# Editing a minibinder against Immunity protein 21

The target was Immunity protein 21 from Asanoa, or possibly one domain of it.

Target sequence: MTPERRMIMVLGGIGDWDFLPDFREDRLCYAGKDVLYLMSESQWSHDAVVVLESWTGEPPPDTDAEAVEETTISFTDGRAYLTMMGVPIEGDVLPLPGPGTYRVRVAASGRAELVRRHAEVSPPLWLTGVERFRVSFWLDPMFRN

The site lay along the target's Val49–Trp55 strand, with neighbouring strands carrying Leu82 and Arg134 and a loop spanning Ile89–Pro95. The binder, a 63-residue minibinder, paired its first strand with this site through backbone hydrogen bonds.

Starting binder: MLEDFVLVFAPAGNGSRYYLLRARDGRLYWIDSSGRERPLEDLSPEDREALEAAGVLDRFRAR

Predicted structure:
Amino acid sequence: MTPERRMIMVLGGIGDWDFLPDFREDRLCYAGKDVLYLMSESQWSHDAVVVLESWTGEPPPDTDAEAVEETTISFTDGRAYLTMMGVPIEGDVLPLPGPGTYRVRVAASGRAELVRRHAEVSPPLWLTGVERFRVSFWLDPMFRN
Amino acid sequence: MLEDFVLVFAPAGNGSRYYLLRARDGRLYWIDSSGRERPLEDLSPEDREALEAAGVLDRFRAR
Repeated sequence: MTPERRMIMVLGGIGDWDFLPDFREDRLCYAGKDVLYLMSESQWSHDAVVVLESWTGEPPPDTDAEAVEETTISFTDGRAYLTMMGVPIEGDVLPLPGPGTYRVRVAASGRAELVRRHAEVSPPLWLTGVERFRVSFWLDPMFRN
Repeated sequence: MLEDFVLVFAPAGNGSRYYLLRARDGRLYWIDSSGRERPLEDLSPEDREALEAAGVLDRFRAR
């Protein structure tokens, strides 16, 4: 079991309930079919900013981010959405150009500051808006044919 | 023909705020709950501050 670290889930379709990444790999994100995990830098309670982007082509580089990872994700129904406690948040859906294989780039910021501020006081404060994620989707050029 | 979209999830007080944006012709538009495009100027100062802090306002200007 991963230590009490806030995981953020991005889902498509009905999600993939069989996808369990190896969290010991200590990655910024883990992607499967209809599921993407975003990994916070802190195990302590906080509220992150999350931006989901759908691009018709590759987005500009995330040159100011502290961490960037790219991978692929499959979406089955042309939508991506955030969950709270495993419950979909209805009405807050990112439109995608359809089902398919996507490139995904995750860019994270505010991670070092989050860790520093969580270490300043015991018990750690519930911080808001310090850690920020930008998640960009575009159709994978290799799979667009 | 399809346009770029942005969904912003930002914490606000003891809850969260969501913003659906559409990028078109190098400009961003807010999509309201009825699915209509609105200019960003229709958002409150608090909402615009949240979008600025999220770093989305300049990302699509070159499009």

Binding was never measured; every structure and outcome here was computed. Each mutant was built on the running best, initially the starting binder, and compared with it. Edited residues always belong to the binder.

## Leu7Phe/Pro11Lys

In the first strand, Leu7 rested against the target's Leu52, Asp92, Val93 and Leu94, and Pro11 against Asp47, Ala48, Val49 and Thr128. Predicted binding was greatly reduced. Phe7 traded Val93 for Leu82, while Lys11 formed a salt bridge with Asp47 but left Ala48 and Val49. The charge pair may not have repaid the altered packing.

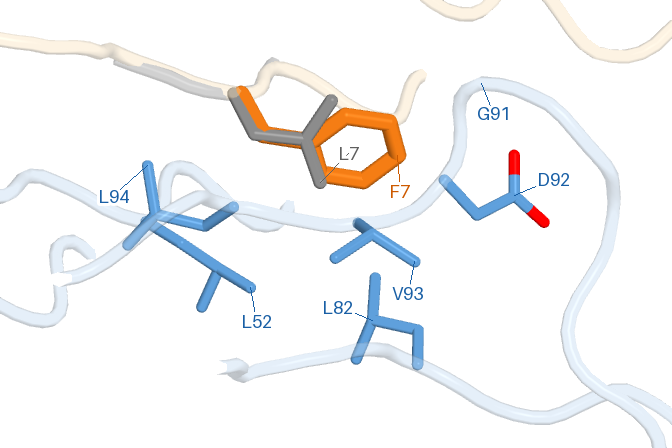
Leu7Phe near target Leu52, Leu82 and Val93, with the old side chain gray, the new orange and target residues blue. Each close-up shows one of several predicted models, with close polar atoms joined by dashes; the text follows the consensus of the predictions, so the two can differ.

## Leu7His/Phe60Ile

Leu7 was changed along with Phe60, which lay in the second helix against the target's Trp55. The pair was predicted to be very harmful. His7 lost side-chain contact with Leu52 and Val93, and Ile60 found no steady partner, so both probably left hydrophobic surface uncovered.

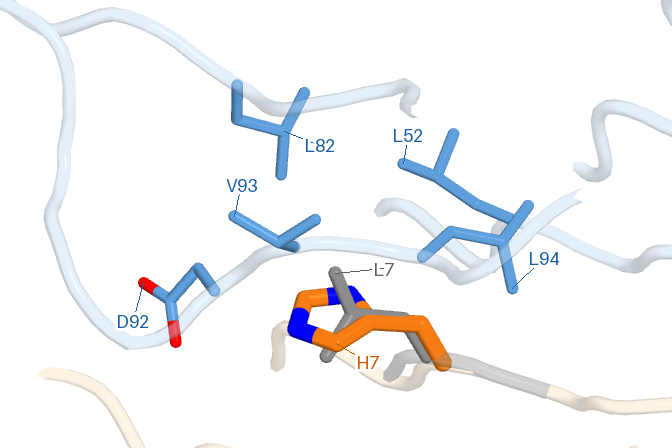
Leu7His with target Leu52, Val93 and Leu94.

## Phe9Asn/Arg59Ser

First-strand Phe9 touched the target's Leu82. Second-helix Arg59 formed salt bridges with target Glu53 and Asp62, but also approached the positive Arg105 and Arg134. Predicted binding was essentially unchanged. Asn9 kept the strand pairing and hydrogen-bonded to the target's Met1 backbone, while Ser59 hydrogen-bonded to Arg134. New bonds and relieved repulsion may have offset the lost salt bridges.

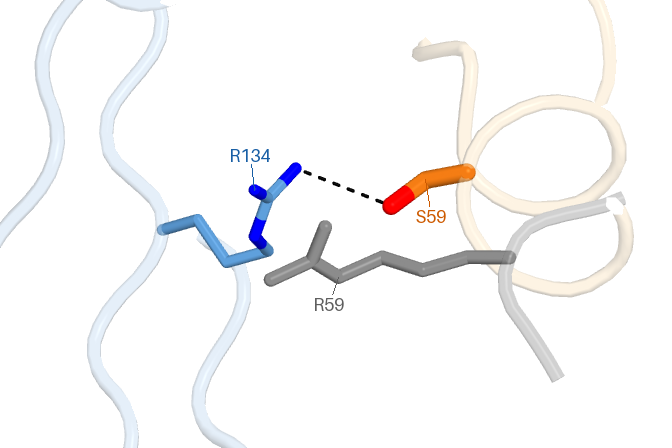
Arg59Ser beside target Arg134, with the old binder laid onto the new pose.

## Leu7Met/Pro11Ala

These edits replaced Leu7, beside target Leu52, and Pro11, over Asp47–Val49. They were predicted to destabilize the complex severely. Met7 stayed among hydrophobic neighbours but left Asp92, and Ala11 only grazed Thr128. Proline's packing and rigidity may have been missed, though either edit could have been responsible.

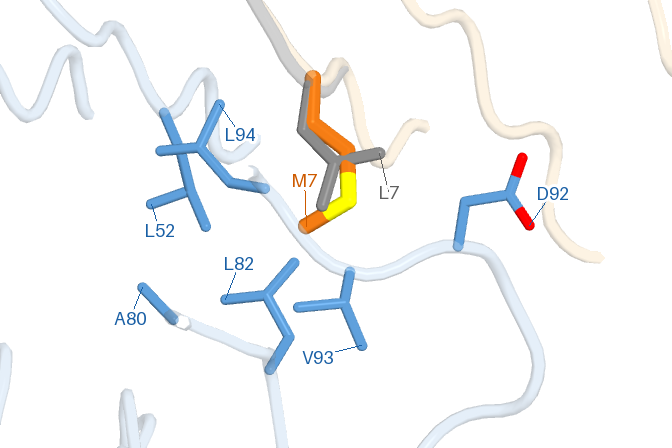
Leu7Met with target Leu52, Leu82 and Leu94.

## Asp4Arg/Tyr18Arg

Asp4, early in the first strand, touched target Trp55 and hydrogen-bonded to Thr56; second-strand Tyr18 lay against Ile89 and Asp92. Predicted binding was reduced. Arg4 and Arg18 gained salt bridges to Glu53 and Asp92 respectively. However, Arg4 approached target Arg134 and the binder's Arg59 lost packing with Glu53, suggesting crowded positive charge.

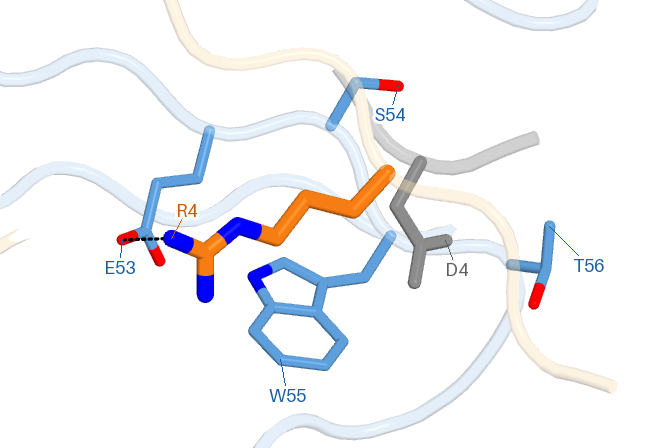
Asp4Arg with target Glu53, Trp55 and Thr56.

## Val56Met

Val56, in the second helix, sat against the target's Val51. Methionine here was predicted to be harmful. It additionally reached Arg132, Phe133 and Arg134, but the binder's Gly55 lost its backbone hydrogen bond to Arg134. The longer side chain probably nudged the helix out of place.

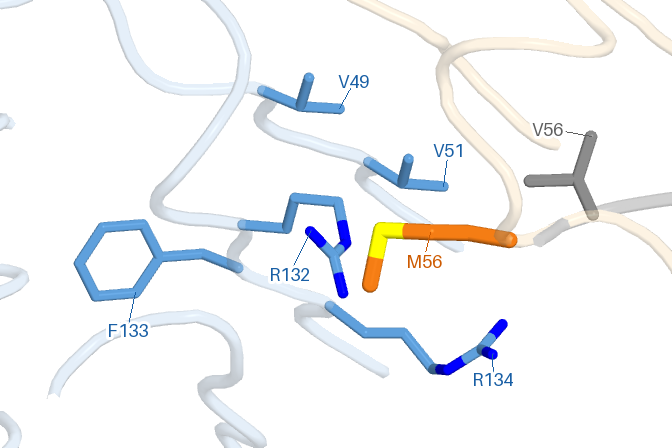
Val56Met with target Val51 and Arg132–Arg134.

## Phe60Tyr

This edit added a hydroxyl to the ring lying against target Trp55. It was predicted to destabilize the complex. Tyr60 still met Trp55, while the binder's Arg59 lost a hydrogen bond to Ser136. Perhaps the hydroxyl was poorly accommodated, but the contacts gave no clear explanation.

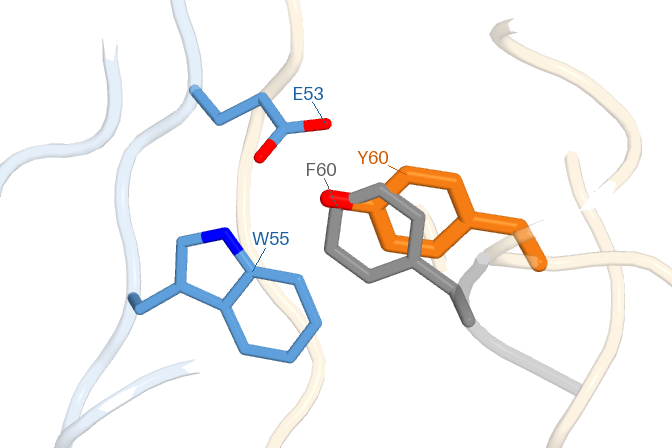
Phe60Tyr with target Glu53 and Trp55.

## Leu7Arg/Ala54Met

Leu7 occupied the patch around target Leu52; Ala54, in the first helix, only skimmed Val49, Val51 and Arg134. Together, the edits greatly reduced predicted binding. Met54 reached Val49, and Arg7 formed a salt bridge with Asp92 but gave up packing on Leu52 and Val93. A charged side chain probably suited this hydrophobic patch poorly.

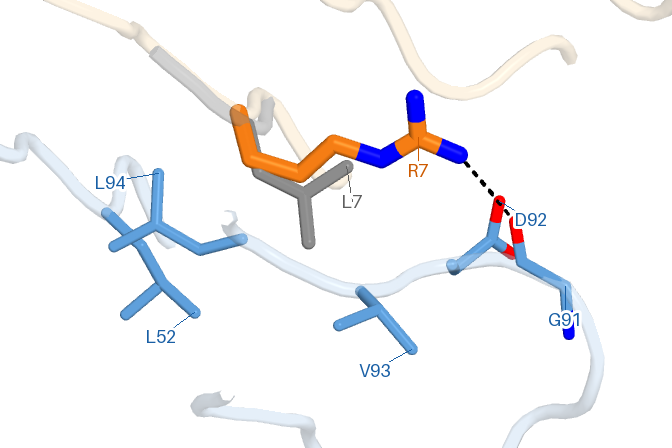
Leu7Arg with target Leu52, Gly91 and Asp92.

## Leu7Val/Phe60Val

Valines replaced Leu7 and Phe60, the partners of target Leu52 and Trp55. The change was predicted to be harmful. The binder shifted, Val7 lost its backbone pairing with Leu52 and touched Val51 instead, and Val60 had no lasting contact. The shorter side chains may have been unable to hold the original pose.

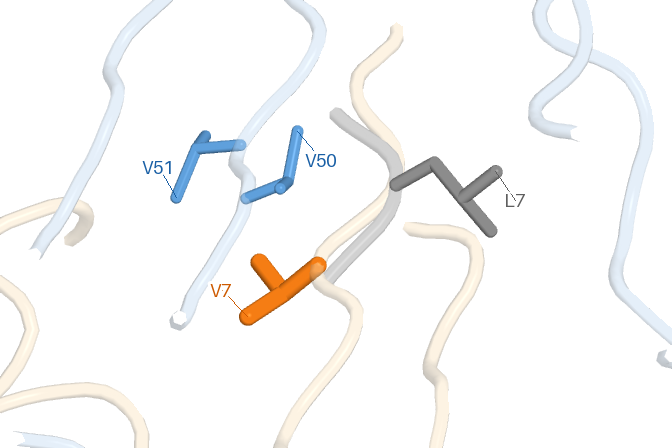
Leu7Val near target Val50 and Val51, with the old binder laid onto the new pose.

## Glu3Tyr/Pro11Arg

Glu3, in the opening loop, brushed target Thr56, while Pro11 covered Asp47–Val49 and Thr128. The mutant was predicted to destabilize the complex strongly. Tyr3 reached Trp55, but the binder's Asp4 lost hold of Trp55 and Thr56, and Arg11 hardly met Asp47 and Ala48. Both ends of the strand seemed to loosen.

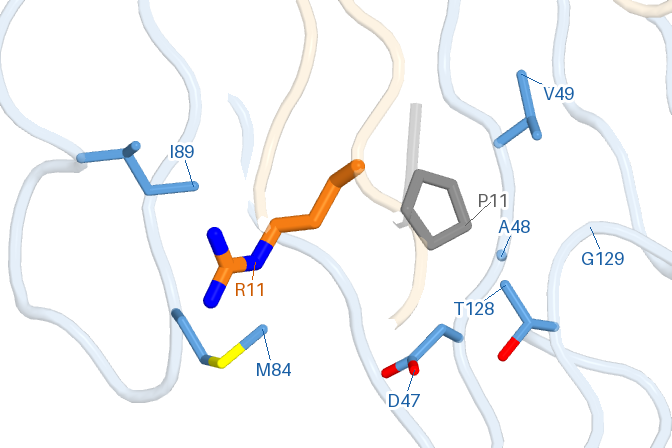
Pro11Arg with target Asp47, Ala48, Val49 and Thr128.

## Ala54Ile/Val56Phe

Ala54 had little contact with the target, and Val56 leaned on its Val51. Enlarging both was predicted to be very harmful. Ile54 met Val49 and Phe56 retained Val51, but the binder's Arg59 lost packing with Glu53, and Tyr18 with Ile89. Extra bulk probably disturbed how the binder sat.

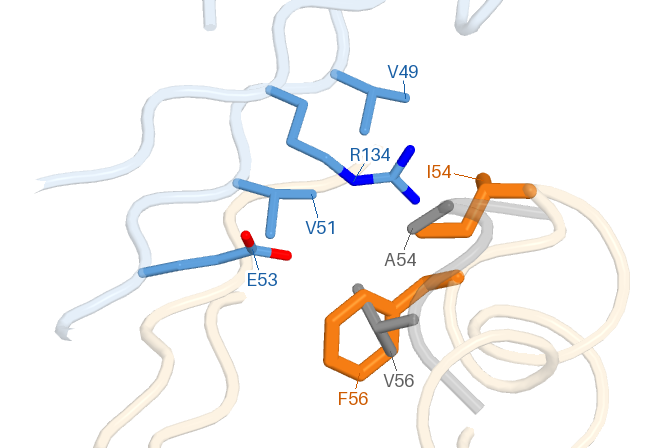
Ala54Ile/Val56Phe with target Val49, Val51 and Arg134.

## Glu3Asp

This edit shortened the acidic loop residue that brushed target Thr56. Predicted binding was improved, and the mutant became the running best. Asp3 remained peripheral, while the binder's Phe9 gained contact with Ile89. How so distant an edit helped was unclear.

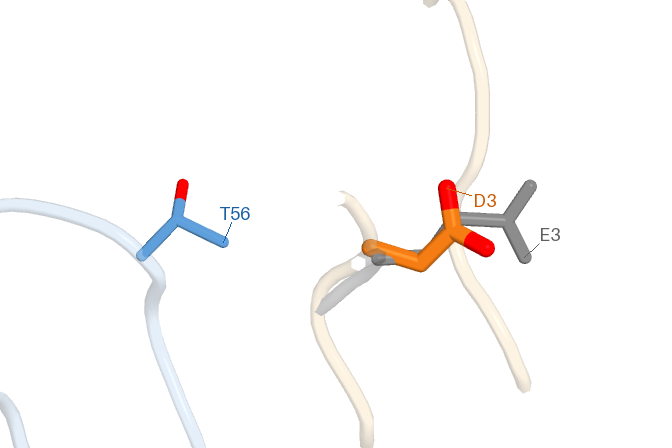
Glu3Asp beside target Thr56.

## Pro11Glu/Arg59Tyr

Pro11 now touched target Asp47, Val49 and Thr128, and Arg59 still paired with Glu53 and Asp62. Predicted binding was sharply reduced. The binder could not be placed reliably, so new contacts were unknown. Repulsion between Glu11 and Asp47 was one possible cause, the bulk of Tyr59 another.

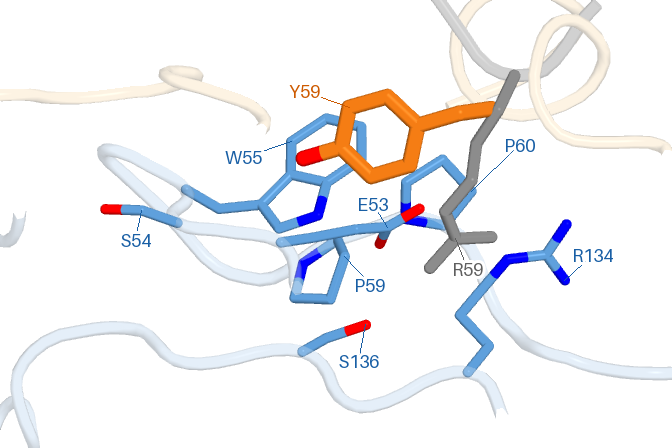
Arg59Tyr near target Glu53, Trp55 and Arg134, with the mutant laid onto the earlier design's pose.

## Phe5Tyr

First-strand Phe5 paired its backbone with target Ser54 and rested its ring on Pro95. The edit was predicted to be harmless, though no improvement, and was not kept. Tyr5 preserved both interactions, suggesting that the hydroxyl mattered little.

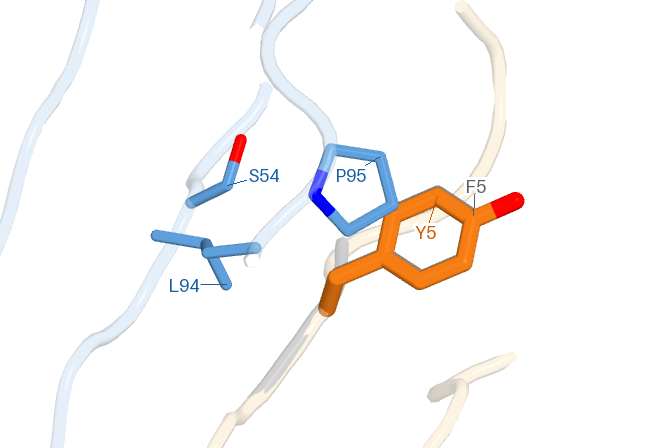
Phe5Tyr with target Ser54 and Pro95.

## Asp4Ala/Phe5Tyr

The same edit beside target Pro95 was combined with one at Asp4, which touched Trp55 and hydrogen-bonded to Thr56. The pair was predicted to be helpful and joined Glu3Asp in the running best. Ala4 kept the Trp55 contact, the binder's Asp3 paired its backbone with Thr56, and Leu2 settled against Trp55 and Gly57. Since Phe5Tyr alone was neutral, Asp4Ala probably drove the gain, perhaps by placing a small nonpolar group against the tryptophan.

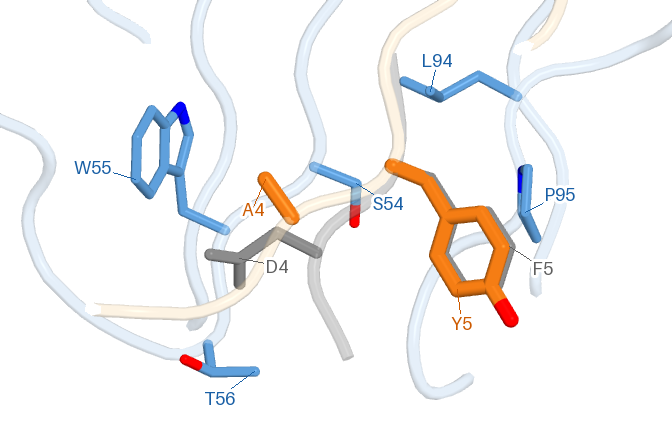
Asp4Ala/Phe5Tyr with target Trp55, Thr56 and Pro95.

## Ala4Ser/Val8Leu

Ala4 lay against target Trp55, and first-strand Val8 against Val51. These edits were predicted to destabilize the complex severely. Ser4 still touched Trp55, whereas Leu8 only skimmed Val49–Val51. Valine's branched, strand-favouring shape may have been missed, although the added polarity of Ser4 could also have contributed.

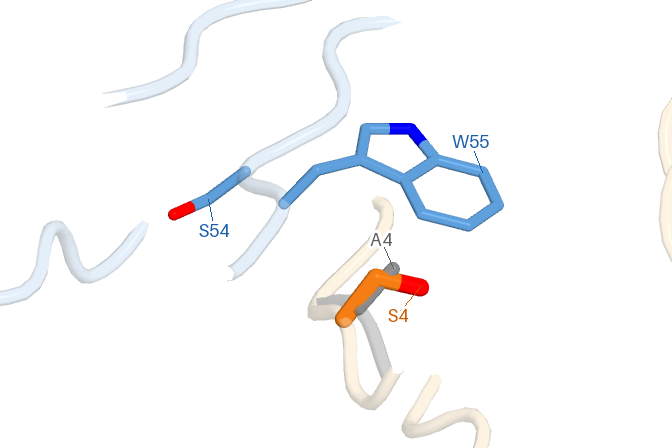
Ala4Ser with target Ser54 and Trp55.

## Tyr19Phe

Tyr19, in the second strand, had no steady contact with the target. Removing its hydroxyl reduced predicted binding. Phe19 likewise stayed clear, but the binder's Leu20 lost Asp92 and Gly55 lost its bond to Arg134. The effect was presumably indirect, through the binder's own fold.

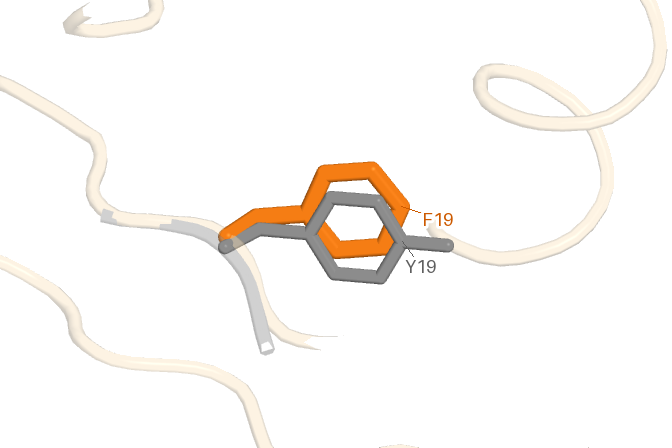
Tyr19Phe, with no target residue close enough to be drawn.

## The final design

The best design carried Glu3Asp/Asp4Ala/Phe5Tyr. Its predicted binding was greatly improved over the start, and its interface was modelled with confidence.

Final binder: MLDAYVLVFAPAGNGSRYYLLRARDGRLYWIDSSGRERPLEDLSPEDREALEAAGVLDRFRAR

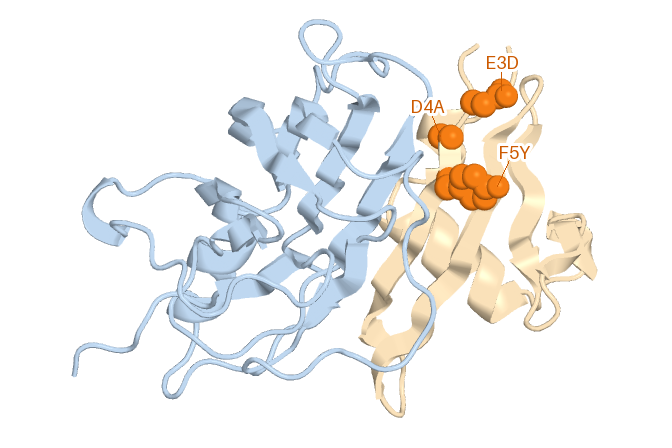
The final complex, with the target pale blue, the binder pale orange and side chains differing from the start as orange spheres.

## What this target wants

The predictions favoured a binder strand paired with target Val50, Leu52, Ser54 and Thr56. Along it, they favoured aspartate at position 3, alanine at 4 against Trp55, and phenylalanine or tyrosine at 5 against Pro95. Leu7 in the Leu52 patch, Val8 against Val51 and Pro11 near Val49 also appeared worth keeping, although their replacements always came with a second edit.

In the second helix, the predictions favoured compact Val56 against target Val51 and a plain aromatic ring, Phe60, against Trp55. Tyr19 mattered without steadily touching the target, whereas Phe9 and Arg59 could be exchanged together for smaller polar residues. The predictions argued against extra bulk around binder positions 54 and 56, and against trading close hydrophobic packing for salt bridges.